Biochemist: The target is an Asp23/Gls24 family envelope stress response protein from Actinomycetota.

Target sequence: MKDDLKGEGVEISREAVATLAAQAASAVPGVAACQQKTVESITSRVKREFVHKGVKVEREDGSYRLSVYLRVCYGVNLPSLAYEVARKVKDYVEGLTEVAVDEVEVVIEDVEMPD

Starting nanobody sequence: EVQLVESGGGLVQAGGSLRLSCAASGFTFGDYAMGWYRQAPGKQRVVVASISSDGTTKGSNSVKGRFTISRDNAKNTVYLQMNSLKPEDTAVYYCAKLVLISYGGFRIYIIYWGQGTQVTVSS

Structure prediction before any mutation:
Amino acid sequence: MKDDLKGEGVEISREAVATLAAQAASAVPGVAACQQKTVESITSRVKREFVHKGVKVEREDGSYRLSVYLRVCYGVNLPSLAYEVARKVKDYVEGLTEVAVDEVEVVIEDVEMPD
Amino acid sequence: EVQLVESGGGLVQAGGSLRLSCAASGFTFGDYAMGWYRQAPGKQRVVVASISSDGTTKGSNSVKGRFTISRDNAKNTVYLQMNSLKPEDTAVYYCAKLVLISYGGFRIYIIYWGQGTQVTVSS
Repeated sequence: MKDDLKGEGVEISREAVATLAAQAASAVPGVAACQQKTVESITSRVKREFVHKGVKVEREDGSYRLSVYLRVCYGVNLPSLAYEVARKVKDYVEGLTEVAVDEVEVVIEDVEMPD
Repeated sequence: EVQLVESGGGLVQAGGSLRLSCAASGFTFGDYAMGWYRQAPGKQRVVVASISSDGTTKGSNSVKGRFTISRDNAKNTVYLQMNSLKPEDTAVYYCAKLVLISYGGFRIYIIYWGQGTQVTVSS
């Protein structure tokens, strides 16, 4: 792991944080895609939002607030899936960046049939 | 199963009015926020207006108060009154059920869509 990811005078880009979050989200069984394709976020709270790879990243008071946009497979338990995504995203991002993730919001925008 | 059926779309001349209806079933209608979205050819589906379970409304700047969302909980129906229509309002309009839940300390948003109704505004 490069030392610059531990905050030794080098900032971790929001693009990098979004990539980490998307990786964690996509690893959860039942997630079909981590991508905001056809709908503006209904939870948008700011005008100039940074959204990359289906993840909105905000940095506030030394911590991250993340929103993860998902398309999920048919037949999954939506609250349980969303909880697993939020938990994995929080743990993964905190573990690699050593920056607290105060909030993870999960937005399920679509359900698709499995193969 | 959540079902949302839009109606009231059609062809109208610029300056005219239309009222869209969305009949909802398969859930306790009064407990959920509802919304109207639209999608023009080649563009993203975007919010037009939303209405919370308590009747509080929000509208997008693009319609500047020309459109009014309302609900009738006794009829399980949400409406979009569209006035002063412009050709740029031409789109497929979608009714949506908006679910916000808290689970395990996280906030979860789920959107359920209707099939859409075409609105075409001619000059």

Structural biologist: All the structures and binding effects here are computed predictions, untested by experiment.

Biochemist: What does R107L do in the binder's CDR3?

Structural biologist: R107 forms salt bridges with target E103 and E105 and a backbone hydrogen bond with target V106. Predicted affinity is about the same with leucine, so the parent sequence keeps arginine. L107 retains the backbone bond and still rests against E105. The salt bridges apparently add little net benefit, as is common for charges exposed to water.

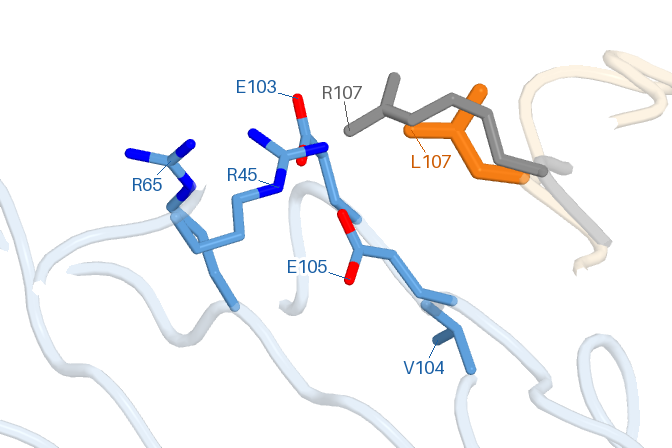
R107L near target E103, V104 and E105, with the old side chain gray, the new one orange and target residues blue. In every panel, a dashed line is a polar contact in that particular model; the description keeps to bonds found in a majority of the models.

Biochemist: What about Y109I, two residues along?

Structural biologist: Y109 lies against E105 and V107 on a target strand, and its backbone pairs with target V106 and I108. The variant ranks better and becomes the parent sequence. Isoleucine keeps those contacts, while binder I108 now reaches target Y83 and binder I110 reaches target P79. Beta-branched side chains favor extended backbones, so isoleucine may steady the strand pairing and help seat its neighbors.

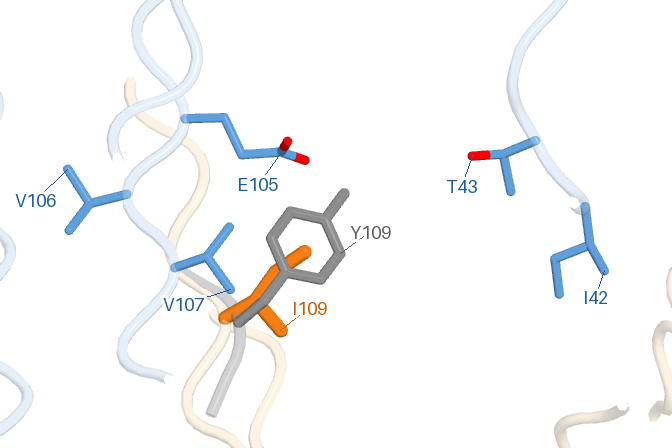
Y109I beside target T43, E105 and V107.

Biochemist: And I109H at the same position?

Structural biologist: I109 covers target E105 and V107, and predicted affinity decreases sharply when histidine replaces it. H109 keeps both contacts and adds a hydrogen bond to E105, but binder framework residue V47 loses target S41 and I42. The new bond probably cannot repay the loss of a nonpolar, strand-favoring side chain.

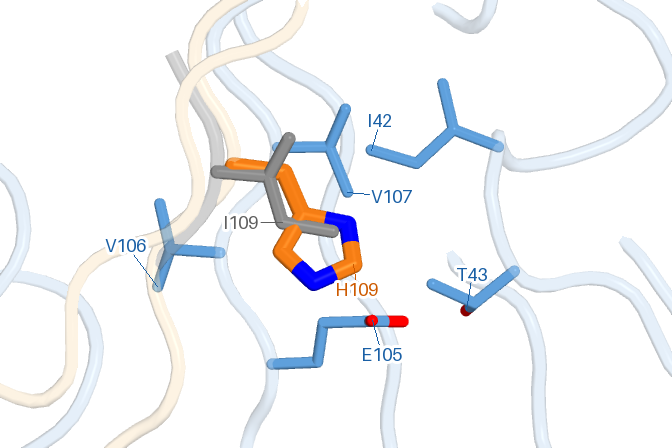
I109H with target I42, E105 and V107.

Biochemist: How does I101V+F106L fare?

Structural biologist: Both CDR3 residues face a target helix: I101 touches its P79, and F106 sits among its Y83, A86, R87 and K90, also reaching target V104. This variant ranks far worse, and no reliable binding arrangement emerges. Smaller side chains may cover the helix poorly, but the two effects cannot be separated.

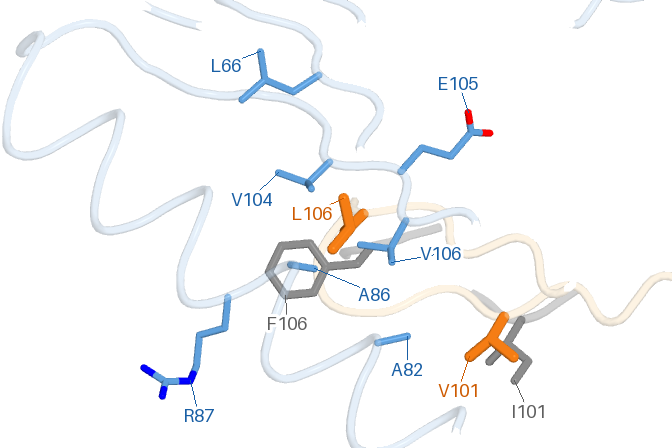
I101V+F106L overlaid on the parent sequence's pose, near target A86, R87 and V104.

Biochemist: Does S50T in CDR2 change anything?

Structural biologist: S50 only grazes target I42. The ranking is essentially unchanged, and serine stays. Threonine makes the same marginal contact, so its extra methyl group seems to find little to do.

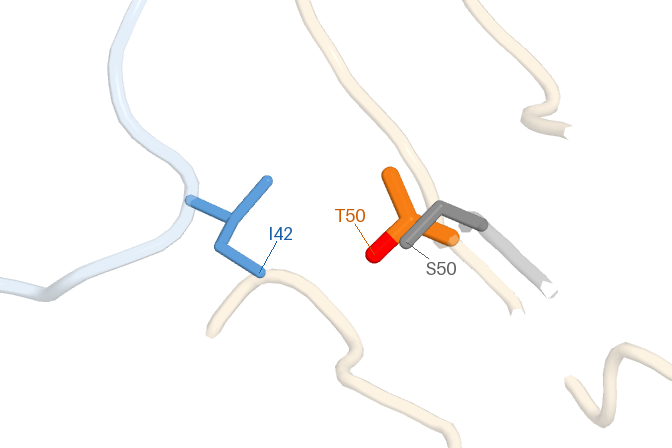
S50T next to target I42.

Biochemist: Back in CDR3, what happens with I108A+I109V?

Structural biologist: Binder I108 rests on target A82 and Y83, and I109 on target E105 and V107. Predicted affinity decreases. Valine keeps the contacts at 109, but alanine only brushes target A82 and V106. The binder shifts, and its framework R45 loses backbone bonds to target K37 and V39. Lost bulk at 108 is a plausible cause, though valine may contribute.

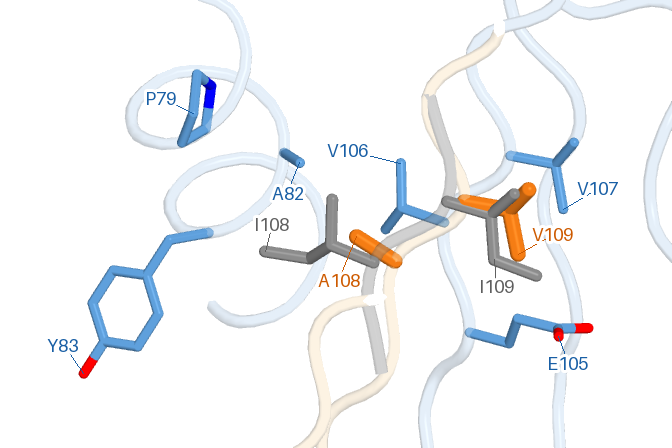
I108A+I109V with target A82, Y83, E105 and V107.

Biochemist: What comes of R107H?

Structural biologist: In the current parent sequence, R107 lies over target E103 and E105, with a salt bridge to the latter. Histidine increases predicted affinity and is carried forward. It touches both glutamates, hydrogen-bonds to E103 and preserves the backbone bonds to target V104 and V106, although binder V47 loses target S41. Since leucine roughly matches arginine, a compact polar fit may matter more here than charge.

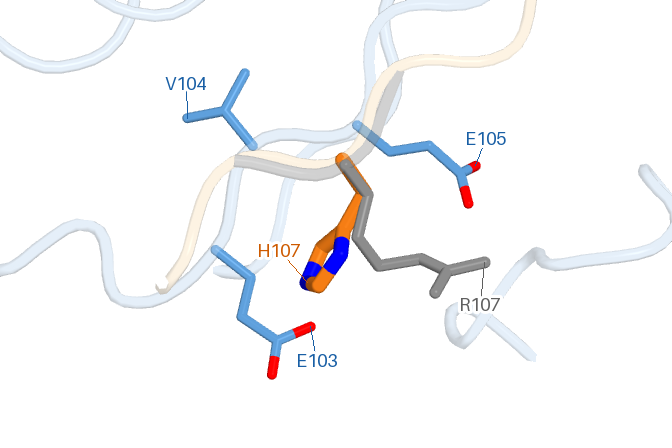
R107H beside target E103, V104 and E105.

Biochemist: How about I108M?

Structural biologist: Binder I108 sits against A82 and Y83 of the target helix. With methionine the design ranks far worse. The complex is too uncertain to read contacts from, so I can only suggest that a flexible, unbranched chain supports this stretch poorly.

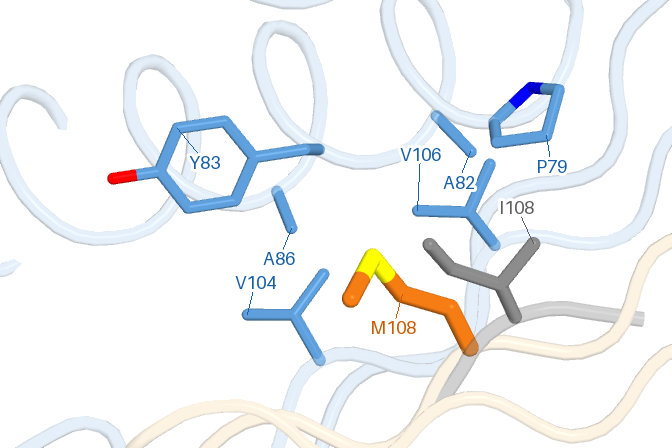
I108M among target A82, Y83 and V106.

Biochemist: And I108V?

Structural biologist: That trims one carbon from the isoleucine touching target A82 and Y83, and predicted affinity decreases steeply. Valine keeps A82 but no longer reaches Y83, and binder I110 loses target P79. Beta-branching alone appears insufficient without isoleucine's reach.

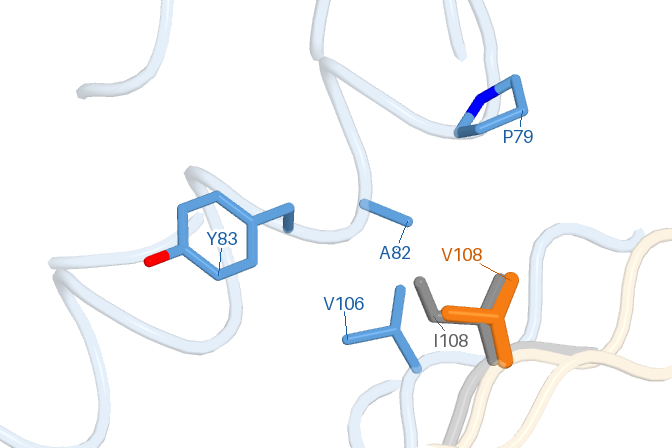
I108V facing target P79, A82 and Y83.

Biochemist: What does H107R+Y112W give?

Structural biologist: H107 hydrogen-bonds to target E103, while Y112, at the end of CDR3, hardly meets target L78. The pair ranks worse. Arginine forms salt bridges with target E103 and E105, and tryptophan settles against L78. Undoing the favorable histidine substitution could account for the decline, leaving tryptophan's own effect unclear.

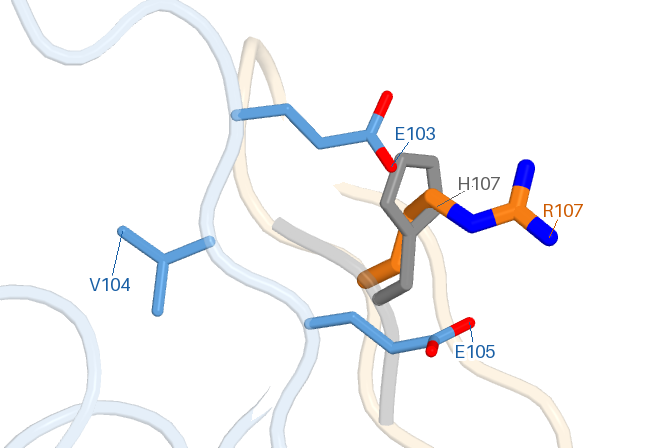
H107R with target E103, V104 and E105.

Biochemist: What about reversing a CDR2 charge with K58E?

Structural biologist: K58 has only a glancing contact with target I42. Predicted affinity holds about level, and the parent sequence keeps lysine. Glutamate lies more fully against I42, but that nonpolar neighbor offers no charge partner, which may explain the indifference.

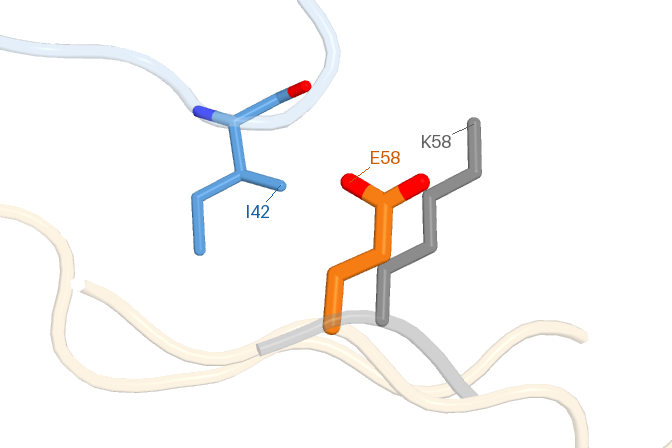
K58E near target I42.

Biochemist: How does I109P compare?

Structural biologist: I109 now touches target T43, E105 and V107, with backbone bonds to target V106 and I108. Proline ranks far worse and yields no dependable model of the complex. It lacks the amide hydrogen used in strand pairing, so it probably disrupts the join between the proteins.

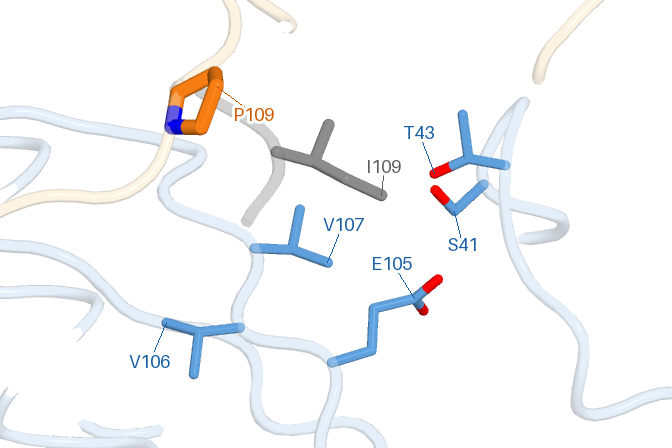
I109P overlaid on the parent sequence's pose, beside target E105, V106 and V107.

Biochemist: What is the effect of G105P+Y112F?

Structural biologist: G105 in CDR3 makes a backbone bond with target V104, and Y112 skims target L78. Predicted affinity increases greatly, and both substitutions enter the parent sequence. P105 keeps the backbone bond, and F112 rests against L78. In the binder framework, Y37 gains a hydrogen bond to target E40 and V47 a backbone bond to target V39, while F106 in CDR3 loses target V104. Proline may preorganize the loop, and phenylalanine may suit a leucine neighbor better than tyrosine does, but neither can be credited alone.

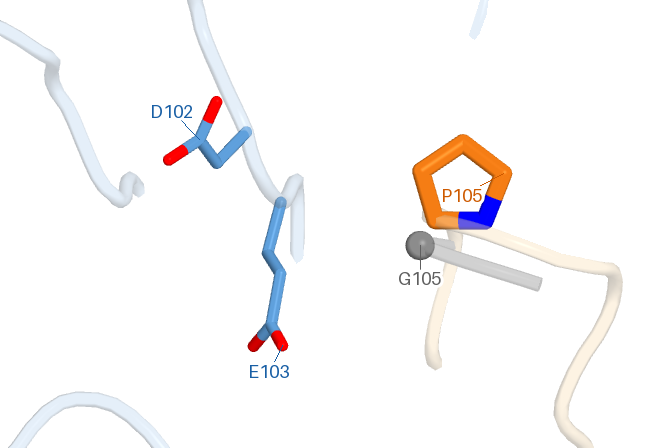
G105P near target D102 and E103.

Biochemist: On that background, what does I108L do?

Structural biologist: Binder I108 still contacts target A82 and Y83. Its isomer leucine ranks far worse. L108 keeps both contacts and adds target V106, yet binder Y37 loses target E40 and binder R45 loses its backbone bond to target K37. Moving the branch point may alter how the whole binder sits.

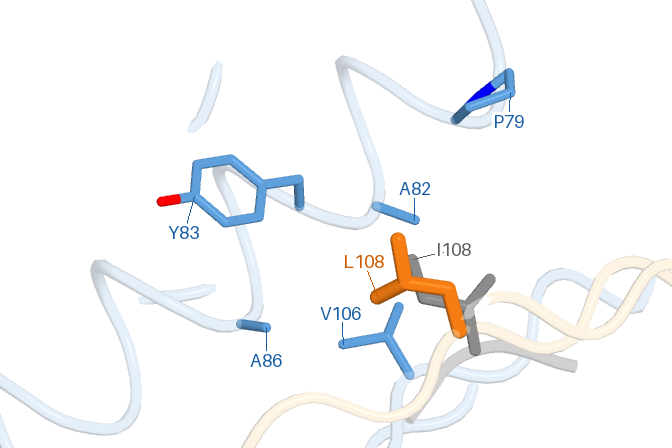
I108L among target A82, Y83 and V106.

Biochemist: What about the same exchange next door, I109L?

Structural biologist: Binder I109 lies against target T43, E105 and V107. Leucine decreases predicted affinity. It keeps V107 and the backbone bonds but trades T43 and E105 for target E40, and binder H107 loses its hydrogen bond to target R45. Nonpolar bulk alone seems insufficient, which suggests that isoleucine's shape matters here too.

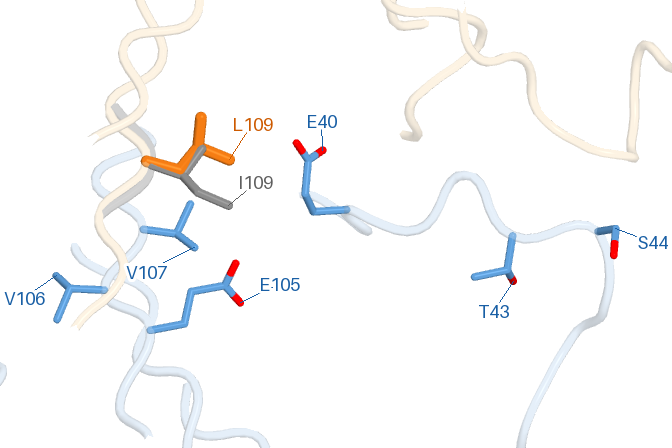
I109L beside target E40, T43, E105 and V107.

Biochemist: And I108F+I109Q together?

Structural biologist: The first isoleucine meets target A82 and Y83, and the second target T43, E105 and V107. There is a large decrease in predicted affinity. F108 adds target V106, whereas Q109 keeps its backbone bonds but loses T43 and E105. Binder R45 also comes close to the like-charged target K37. Crowding at 108 and polarity at 109 could each contribute.

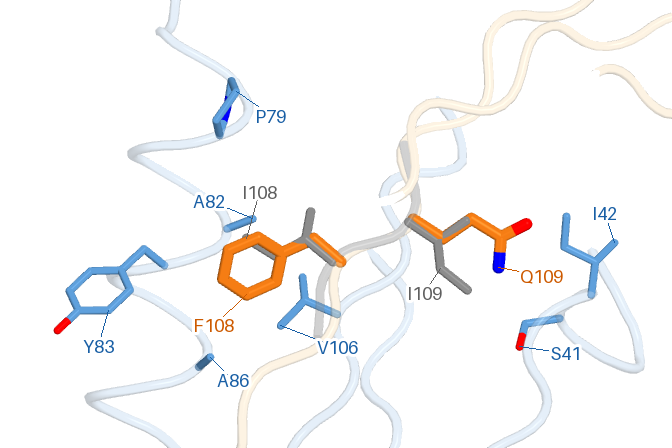
I108F+I109Q with target A82, Y83 and V106.

Biochemist: How does I109T rank?

Structural biologist: It replaces the side chain spanning target T43, E105 and V107, and it ranks worse. Threonine preserves the backbone pairing but touches only V107 of those three, and the binder framework loses the bonds from Y37 to target E40 and from V47 to target V39. Threonine is also beta-branched, so its smaller size or its hydroxyl is the likelier problem.

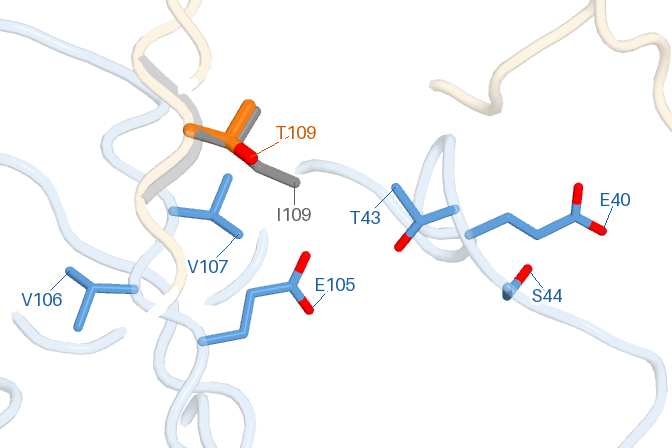
I109T near target T43, E105 and V107.

Biochemist: What happens with K58F?

Structural biologist: In this parent sequence, binder K58 rests on target I42. Predicted affinity decreases with phenylalanine. The ring only grazes I42, and the same two framework bonds to target E40 and V39 disappear. A flexible chain, whether lysine or glutamate, may fit this spot more easily than a rigid ring.

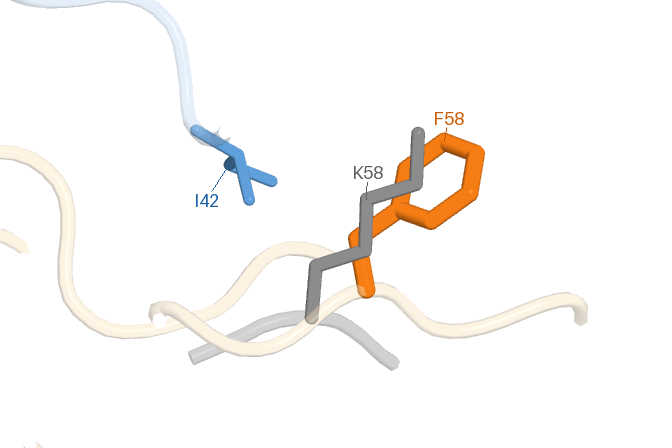
K58F next to target I42.

Biochemist: And L98S+I109V?

Structural biologist: L98 in CDR3 makes slight contact with target T43, while I109 covers target T43, E105 and V107. The variant ranks far worse. Serine has no consistent contact with the target, and valine keeps E105 and V107 but loses T43. Binder V47 also loses its backbone bond to target V39. Shrinking both side chains may leave that target loop less supported, though neither substitution is tested alone.

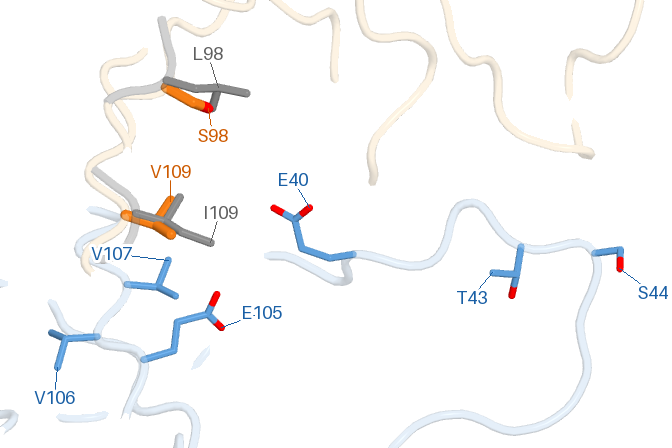
L98S+I109V with target T43, E105 and V107.

Biochemist: Which design ranks best overall?

Structural biologist: The one carrying G105P+R107H+Y109I+Y112F. It ranks far better than the starting nanobody, and its interface is predicted with confidence.

Final sequence: EVQLVESGGGLVQAGGSLRLSCAASGFTFGDYAMGWYRQAPGKQRVVVASISSDGTTKGSNSVKGRFTISRDNAKNTVYLQMNSLKPEDTAVYYCAKLVLISYGPFHIIIIFWGQGTQVTVSS

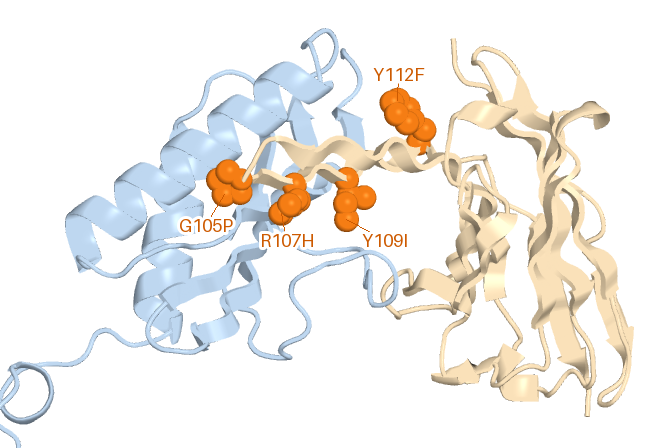
The whole final complex, with the target pale blue, the binder pale orange and the side chains that differ from the start as orange spheres.

Biochemist: So what does this target want from a binder?

Structural biologist: The predictions favor a CDR3 that pairs as a strand, with backbone bonds from binder positions 105, 107, 109 and 111 to target V104, V106 and I108. Isoleucine ranks best among the residues tried at binder 108, facing target A82 and Y83, and at 109, facing target T43, E105 and V107. Histidine is preferred at 107, beside the target glutamates, and proline at 105 and phenylalanine at 112 are favored as a pair. Binder I101, F106 and I110 provide nonpolar cover for the target helix, while framework Y37, R45 and V47 hold the target loop from K37 to I42.

The predictions disfavor smaller or differently shaped side chains at binder 108, and proline, leucine, aromatic or polar residues at 109. They also argue against phenylalanine at 58 and against shrinking 101 and 106, or 98 and 109, together. An extra local contact seems to count for less than a shape that keeps the target's strand, helix and loop engaged at once.